Tuning an antibody Fv against a Rhodospirillales monooxygenase

The target, an antibiotic biosynthesis monooxygenase from Rhodospirillales: MSHRAIVFRAECKPEFRADFIARAQRHAAVVRSEPGCIRCDVLVPVEDGNVIFLYELFDDEAALKAHSEMPYMPGWREDIAPMVITRDATFTIVTND

The starting antibody Fv: VH: QVQLVQSGAEVKKPGASVKVSCKAFGYTFTSYLIHWVRQAPGQGLEWVGWIYPGIGLTNYAQKFQGRVTMTRDTSISTAYMELSRLRSDDTAVYYCARIDSYDLAFDIWGQGTMVTVSS VL: DIQMTQSPSSVSASVGDRVTIACRASESVLDFLNWYQQRPGKAPQLLIYAANKLHSGVPSRFSGSGSGTDFTLTINSLQPEDFATYYCQQQYSRYATFGGGTKLEIK

Predicted starting complex, target first:
């Protein structure tokens, strides 16, 4: 089974950029505790801006499914909703693992 | 009242297994992780692992991998920790604790279960 | 694994004193550091989370500070009920770890 990744993109409201990064770091810490999580990174663009990314890498589809069902997922979505203008998650399959 | 209530003290011989229970009251059992933490007499706190009761997912400290099994019965809101091939240095009070998903801290603890391993 | 080191291992103090307890992580845990109080014969209780935020119902004489690798718990104007053992704990990595504890004793 191939590794699965989430490429998450959030365009933050300017006044919430720092709050979003801090909340994402807390979320990433919890996600990294999942036995099926290989990595979970909070990424800022090299250029200035309010678009923040998360890169989330999982062992396989089963690990990704377990991640989606964790009890902290609704709270994450609820907390970031007022901080962002848009958010988008792309679910991907790693082709070169 | 939100609380975790654990099973009573156990006395075991080396090589045996013990299974400690942790029953949840006053909250949705399947919505929070349950961690297990132990404390040998006169010693500090040592993390054992966690279970997510919602789907049965577990994560164990490396020291206990292969000897600990965490399970749950959602119909009675109860988590279990079983430790096998017991030795004298497993003598400890075993606590269950709920983690708060937002604070990332153990906000509710069980009363503890003394497990004594002696020959 | 992230190692957590507490100092001192014990401290003697009097009611009304100010006490500080240090906790050091072997690598950065950002602000994902918690403090617990354990009275003799009792389960631990949460005092502080996220390095410096008081848990509900905790008296304001308790405070936490620090980030990254170095953290401090401060107790102002000690009360009789504060004589207990205190543990720091990181929740940054996959394997949570506790400090060795600091026993606070009456002088």
């Amino acid at each position: 089974m191939s590794h699965r990744a989430i490429v998450f993109r959030a365009e933050c409201k300017p006044e919430f950029r720092a709050d979003f990064i801090a909340r994402a770091q807390r979320h990433a810490a919890v996600v990294r505790s999942e036995p099926g999580c290989i990595r979970c990174d909070v990424l800022v663009p090299v250029e200035d801006g309010n678009v923040i990314f998360l890169y989330e890498l999982f062992d396989d589809e089963a690990a990704l499914k377990a991640h989606s069902e964790m009890p902290y997922m609704p709270g994450w979505r609820e907390d970031i909703a007022p901080m962002v203008i848009t958010r988008d998650a792309t679910f991907t399959i790693v082709t070169n693992d | 009242q939100v609380q975790l209530v654990q099973s009573g003290a156990e006395v075991k011989k080396p090589g045996a297994s013990v299974k400690v229970s942790c029953k949840a009251f006053g909250y949705t059992f399947t919505s929070y992780l349950i961690h297990w933490v132990r404390q040998a007499p006169g010693q500090g706190l040592e993390w054992v692992g966690w279970i997510y009761p919602g789907i049965g997912l577990t994560n164990y400290a490396q020291k206990f991998q292969g000897r600990v099994t965490m399970t749950r019965d959602t119909s009675i809101s109860t988590a279990y920790m079983e430790l096998s091939r017991l030795r004298s240095d497993d003598t400890a009070v075993y606590y269950c604790a709920r983690i708060d998903s937002y604070d990332l801290a153990f906000d509710i603890w069980g009363q503890g279960t003394m497990v004594t391993v002696s020959s | 694994d992230i190692q957590m080191t507490q100092s001192p291992s014990s401290v003697s103090a009097s009611v009304g004193d100010r006490v500080t307890i240090a906790c050091r992580a072997s690598e950065s845990v950002l602000d994902f550091l918690n403090w617990y109080q354990q009275r003799p014969g009792k389960a631990p209780q949460l005092l502080i989370y996220a390095a410096n935020k008081l848990h509900s119902g905790v008296p304001s004489r308790f405070s936490g500070s620090g980030s990254g690798t170095d953290f401090t718990l401060t107790i102002n104007s000690l009360q009789p009920e504060d004589f207990a053992t205190y543990y720091c704990q990181q929740q940054y990595s996959r394997y949570a770890t506790f400090g060795g504890g600091t026993k606070l004793e009456i002088k």

The site spanned two largely helical stretches of the target, around Arg26 and Glu69, and the loop containing Pro35. Antibody residues are prefixed HC (heavy chain) or LC (light chain) and numbered sequentially along each chain, while unprefixed residues are the target's.

All structures and binding outcomes here were predicted by computer, not measured. Each candidate was built from, and compared with, the best design so far, called the template.

The first candidate was HC p.Leu33Val + HC p.Ile55Tyr + LC p.Arg94Thr. HC Leu33 had touched Pro71, HC Ile55 Ala66 and Glu69, and LC Arg94 Ser33 and Pro35. It scored below the template. With no reliable pose, no single replacement could be blamed.

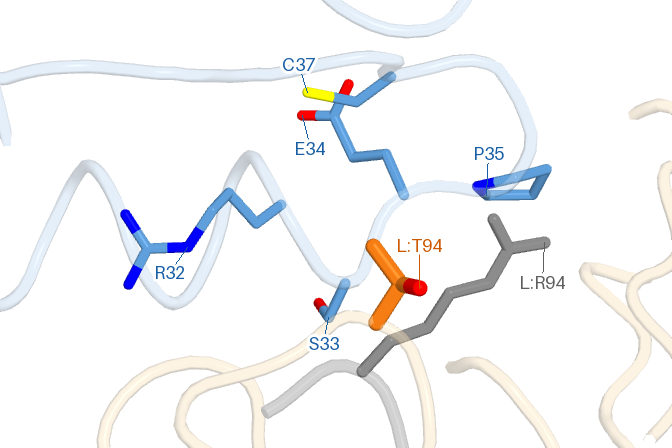
LC p.Arg94Thr near Ser33 and Pro35, with the old side chain gray, the new one orange and target residues blue. Dashes in these pictures mark polar contacts in a single prediction; the text counts only contacts that most of the models share.

LC p.Arg94Val changed only that arginine, which had also hydrogen-bonded to the Pro35 backbone. The predicted effect was negative. The pose was uncertain, but a short, nonpolar side chain presumably could not replace the bond to the loop.

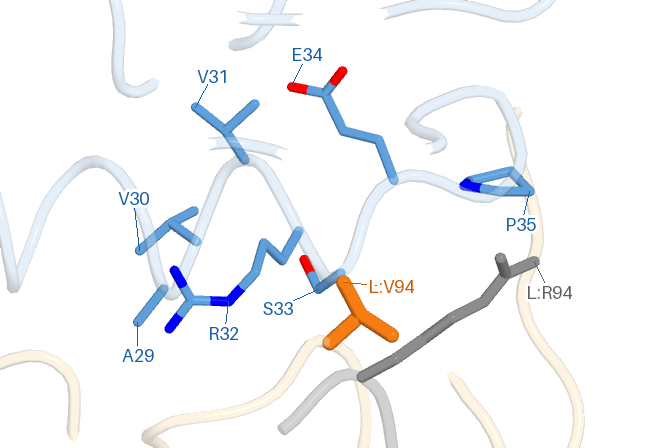
LC p.Arg94Val laid onto the template's pose, near Ser33 and Pro35.

HC p.Tyr102His replaced a CDR-H3 ring that lay against Gly75 while its backbone bonded to Arg26. It was predicted to strengthen binding and became the template. Histidine only grazed Arg26, Gly75 and Asp79. Hydrogen bonds appeared from LC Tyr92 to Arg32 and from LC Arg94 to the Glu34 and Cys37 backbones, while those from HC Tyr52 and HC Asn59 disappeared. The smaller ring may have let the light chain settle closer.

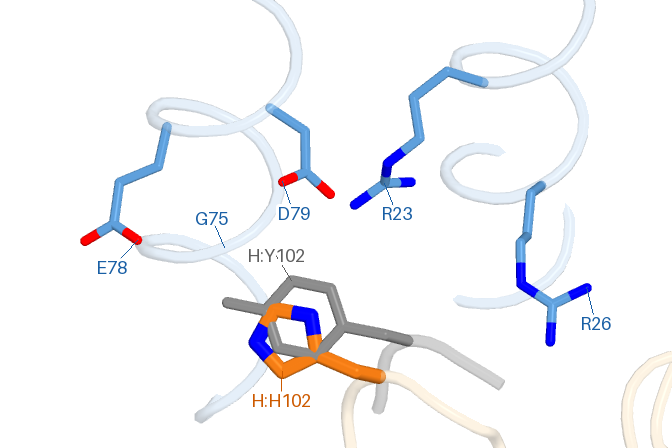
HC p.Tyr102His near Arg26, Gly75 and Asp79.

HC p.Ser101Gly + HC p.His102Trp + LC p.Tyr92Phe altered that histidine, a serine touching Tyr72, and the tyrosine bonded to Arg32. The candidate came out far behind in the prediction and could not be placed reliably. A looser loop, a bulkier ring or the missing tyrosine hydroxyl could each have contributed.

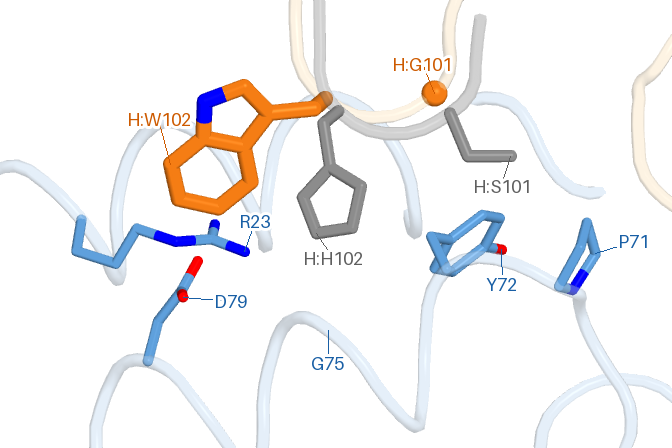
HC p.His102Trp and HC p.Ser101Gly near Tyr72, Gly75 and Asp79.

Next came HC p.Trp50Thr + HC p.Tyr52Met + HC p.Ser101Asp. The two CDR-H2 aromatics had together covered Pro35, Met70 and Pro71, and the serine had touched Tyr72. The set scored above the template and was kept. The pose shifted, moving HC Leu33 from Pro71 to the Pro35 loop. HC Thr50 touched Pro35, HC Met52 reached Glu34, Pro35 and Met70, and HC Asp101 added Val30. Slimmer side chains perhaps allowed this alternative fit.

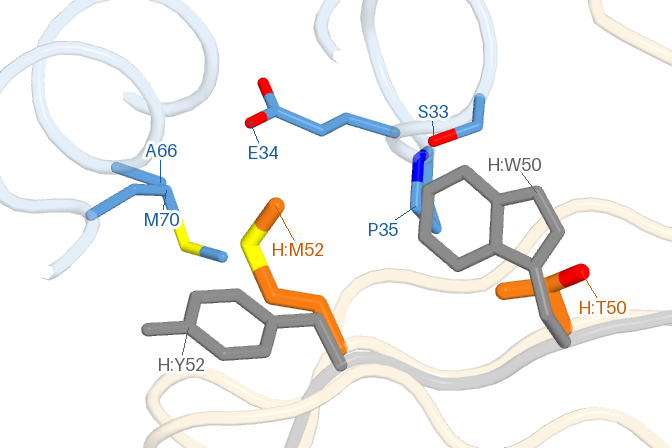
HC p.Tyr52Met and HC p.Trp50Thr near Pro35 and Met70, with the old binder laid onto the new pose.

HC p.Asp101Ser reverted the aspartate lying against Val30 and Tyr72. The predicted effect was positive, and serine was carried forward. It touched only Tyr72. A charge was probably unwelcome on this hydrophobic patch, suggesting that the previous gain came from the CDR-H2 pair.

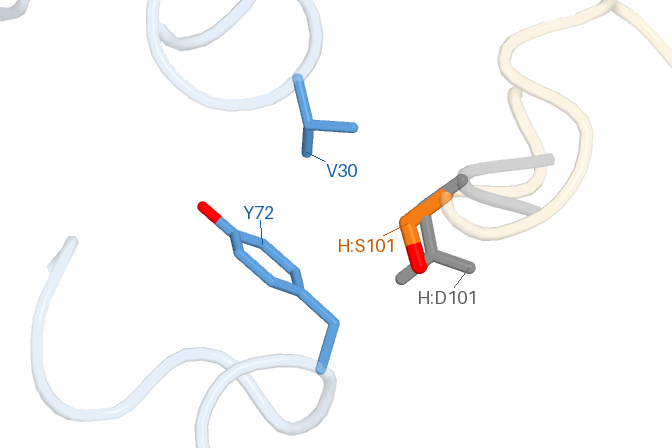
HC p.Asp101Ser near Val30 and Tyr72.

HC p.Leu33Phe + HC p.Leu104Phe + LC p.Arg94Glu changed one leucine against Glu34 and Pro35, another against Ala29 and Val30, and the arginine bonded to the Cys37 backbone. This was predicted to weaken binding greatly, leaving no trustworthy pose. The rings may have crowded the interface, and glutamate cannot donate a hydrogen bond as arginine does.

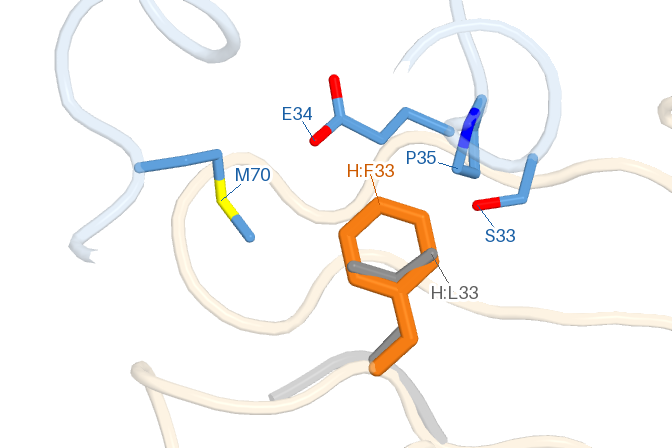
HC p.Leu33Phe laid onto the template's pose, near Glu34 and Pro35.

In HC p.Met52Tyr + HC p.Leu104Gly + LC p.Tyr92Ile, the methionine had bridged the Pro35 loop and Met70, the leucine had covered Ala29 and Val30, and the tyrosine had met Arg32. The candidate scored far below the template. Its pose was unresolved, though lost hydrophobic packing at the glycine was one plausible cost.

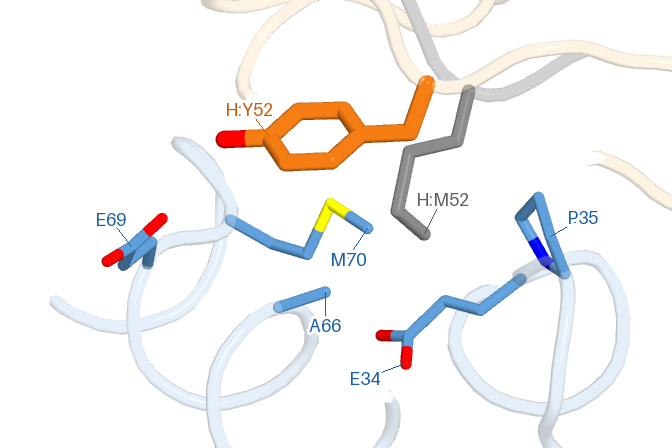
HC p.Met52Tyr near Glu34, Pro35 and Met70.

HC p.Thr50Asn + LC p.Leu30Arg + LC p.Phe32Tyr altered a Pro35 contact and two CDR-L1 residues that together covered Gln25, Arg26 and Ala29. The predicted effect was strongly negative, with no dependable placement. Positive charge near Arg26 might have hurt, but it was not tested alone.

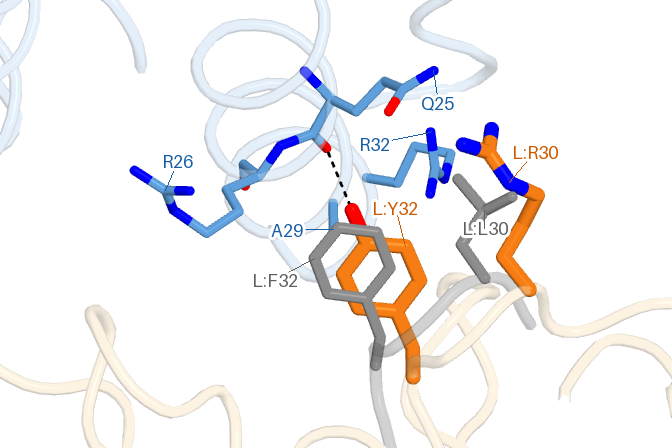
LC p.Phe32Tyr and LC p.Leu30Arg near Gln25, Arg26 and Ala29.

LC p.Arg94Lys exchanged the arginine that bonded to Cys37 and leaned on Ile38. It came out ahead in the prediction and became the template. Lysine kept the backbone bond but lost Ile38. A long, positive donor apparently sufficed, although the contacts did not explain the gain.

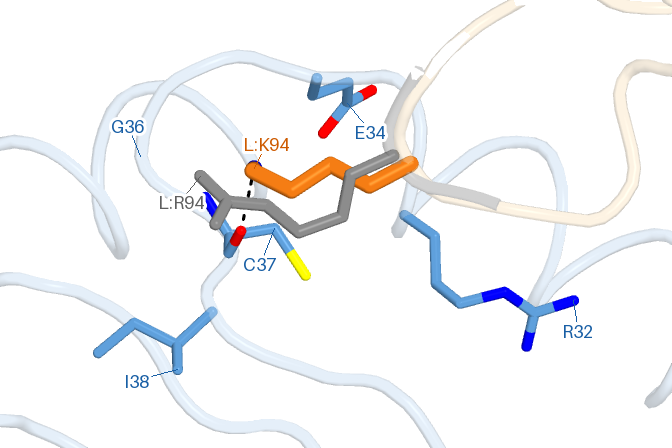
LC p.Arg94Lys near Cys37 and Ile38.

HC p.Met52Tyr was then tried alone, where methionine touched Glu34, Pro35, Ala66 and Met70. It scored far below the template. Both the tyrosine and HC Leu33 lost Glu34, and a salt bridge from LC Asp31 to Arg26 broke. The rigid ring seemed ill-suited to the pose adopted with HC Thr50.

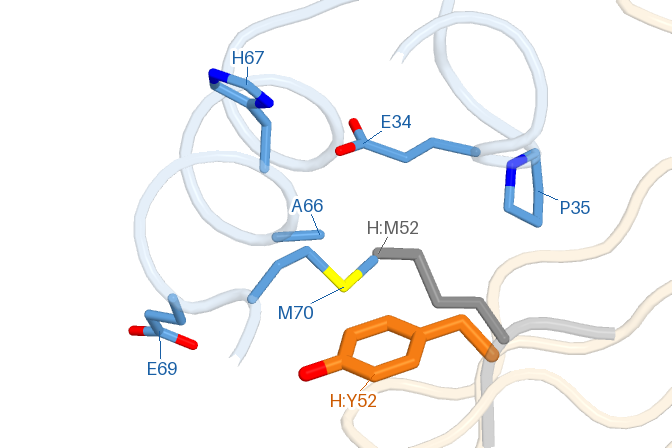
HC p.Met52Tyr near Pro35, Ala66 and Met70.

HC p.Thr58Ala trimmed a residue that only brushed Pro35. Predicted binding was essentially unchanged, and the template stayed. Alanine remained peripheral, which probably explained the tolerance, even though the Arg26 salt bridge and LC Tyr92's packing against Arg32 were lost.

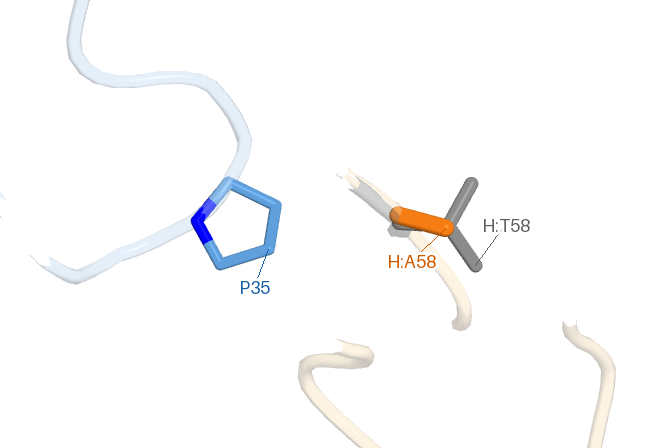
HC p.Thr58Ala near Pro35.

HC p.Leu57Met + HC p.Asn59Leu + LC p.Leu30Val changed two residues flanking Pro35 and one against Gln25. The trio came out far behind in the prediction. HC Leu59 still touched Pro35, but HC Met57 kept only Ala63, and LC Val30 scarcely reached Gln25. Thinner packing at both patches was a likely cause.

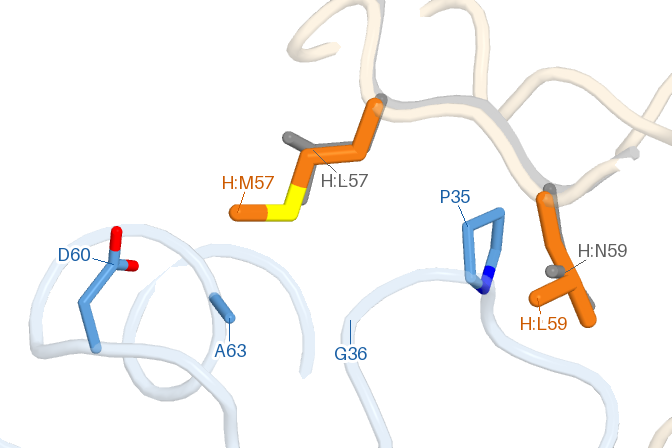
HC p.Leu57Met and HC p.Asn59Leu near Pro35 and Ala63.

HC p.Leu33Ile reshaped the CDR-H1 residue resting on Glu34 and Pro35. It was predicted to weaken binding. Isoleucine lost Pro35, perhaps because it branches closer to the backbone, and new hydrogen bonds from LC Lys94 to that loop apparently did not compensate.

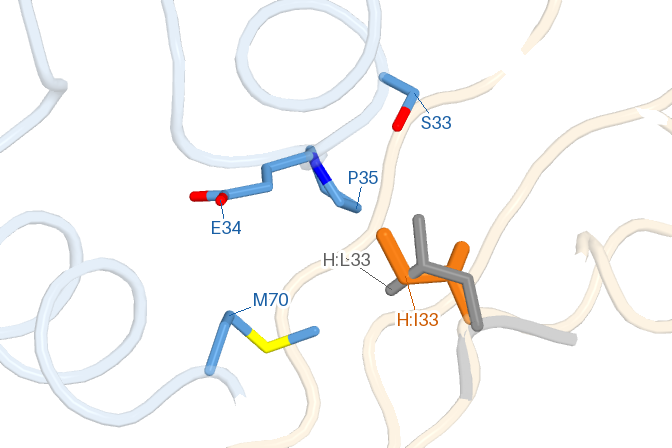
HC p.Leu33Ile near Glu34 and Pro35.

HC p.Leu33Gln + HC p.Asn59Ile + LC p.Lys94Val replaced two Pro35 contacts and the lysine bonded to Cys37. The predicted effect was strongly negative. No reliable pose emerged, but removing both the leucine and the donor could have loosened the hold on the loop.

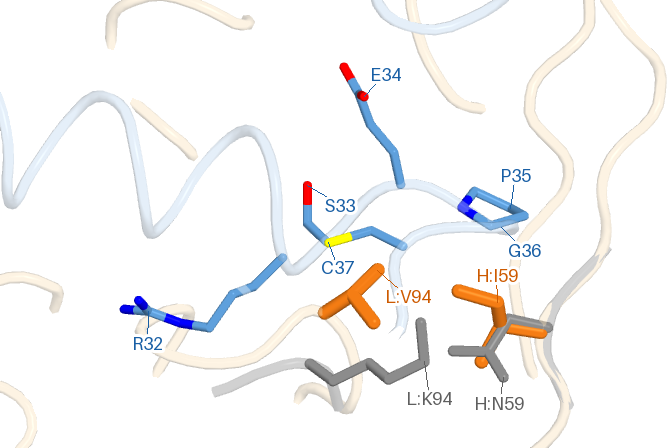
LC p.Lys94Val and HC p.Asn59Ile laid onto the template's pose, near Pro35 and Cys37.

HC p.Thr50Trp + HC p.Met52Tyr + HC p.Ile99Phe returned two residues touching Pro35 to their starting aromatics and enlarged an isoleucine without lasting target contact. It scored far above the template and replaced it. The pose shifted again: HC Trp50 met Ser33 and Met70, HC Tyr52 covered Met70 and Pro71 and bonded to the Glu69 backbone, and HC Phe99 reached Val30. HC Leu33 moved onto Pro71 and Tyr72. Tyrosine had lost on its own, so its value probably depended on its neighbours and the pose.

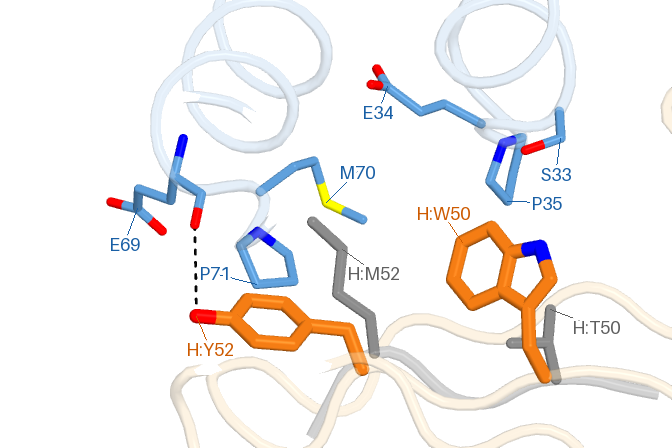
HC p.Met52Tyr and HC p.Thr50Trp near Glu69, Met70 and Pro71, with the old binder laid onto the new pose.

LC p.Phe32Ile removed a ring spread across Arg26, Ala29 and Val30. It came out behind in the prediction. Isoleucine merely skimmed this helix, and heavy-chain hydrogen bonds to Glu69 and Arg23 vanished, though one to Ser33 appeared. The surface seemed to prefer phenylalanine's broad, nonpolar face.

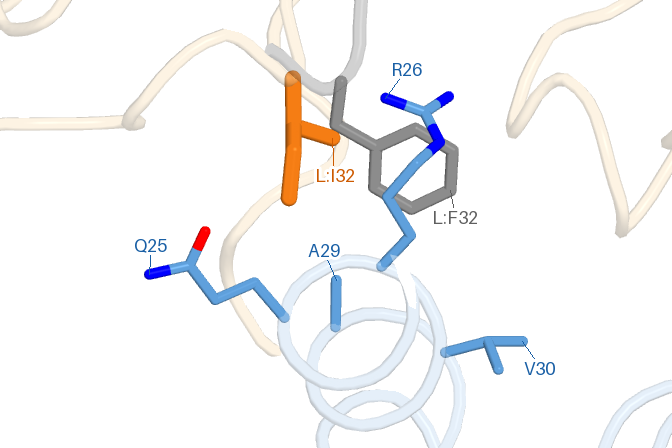
LC p.Phe32Ile near Arg26, Ala29 and Val30.

HC p.Phe99Ile + LC p.Leu30Val + LC p.Tyr92Leu changed the ring on Val30, the leucine on Gln25, and a tyrosine grazing Ala29 and Arg32. This was predicted to weaken binding greatly. LC Leu92 settled against Ala29, but the other two side chains fell out of steady contact, suggesting that they were too short.

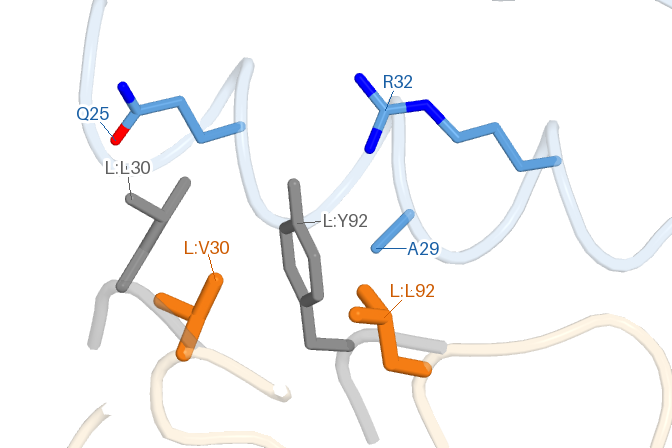
LC p.Tyr92Leu and LC p.Leu30Val near Gln25, Ala29 and Arg32.

The best design overall, far ahead of the start in the prediction, differed from it by HC p.Ile99Phe + HC p.Tyr102His + LC p.Arg94Lys: VH: QVQLVQSGAEVKKPGASVKVSCKAFGYTFTSYLIHWVRQAPGQGLEWVGWIYPGIGLTNYAQKFQGRVTMTRDTSISTAYMELSRLRSDDTAVYYCARFDSHDLAFDIWGQGTMVTVSS VL: DIQMTQSPSSVSASVGDRVTIACRASESVLDFLNWYQQRPGKAPQLLIYAANKLHSGVPSRFSGSGSGTDFTLTINSLQPEDFATYYCQQQYSKYATFGGGTKLEIK

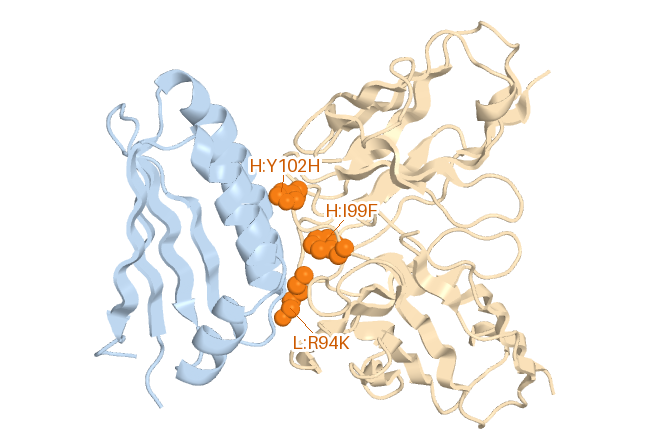
The final complex, with the target pale blue, the binder pale orange and side chains that differ from the start as orange spheres.

The predictions favored broad hydrophobic coverage of two patches. In the confidently modelled final interface, HC Leu33, HC Trp50, HC Tyr52 and HC Leu57 covered Met70 through Tyr72, with HC Leu57 also reaching Pro35. HC Phe99, HC Leu104, LC Leu30 and LC Phe32 covered the helix from Gln25 to Val30. Polar partners completed the fit: HC His102 hydrogen-bonded to Glu78 and Asp79, and LC Asp31 formed a salt bridge with Arg26. Neutral serine was preferred at HC 101, and a long, positive side chain at LC 94, beside Ser33.

The predictions disfavored aspartate at HC 101, β-branched side chains at HC 33, LC 32 and LC 94, and tyrosine at HC 52 beside threonine at HC 50. They were most favorable when HC 50, HC 52 and HC 99 were all aromatic together.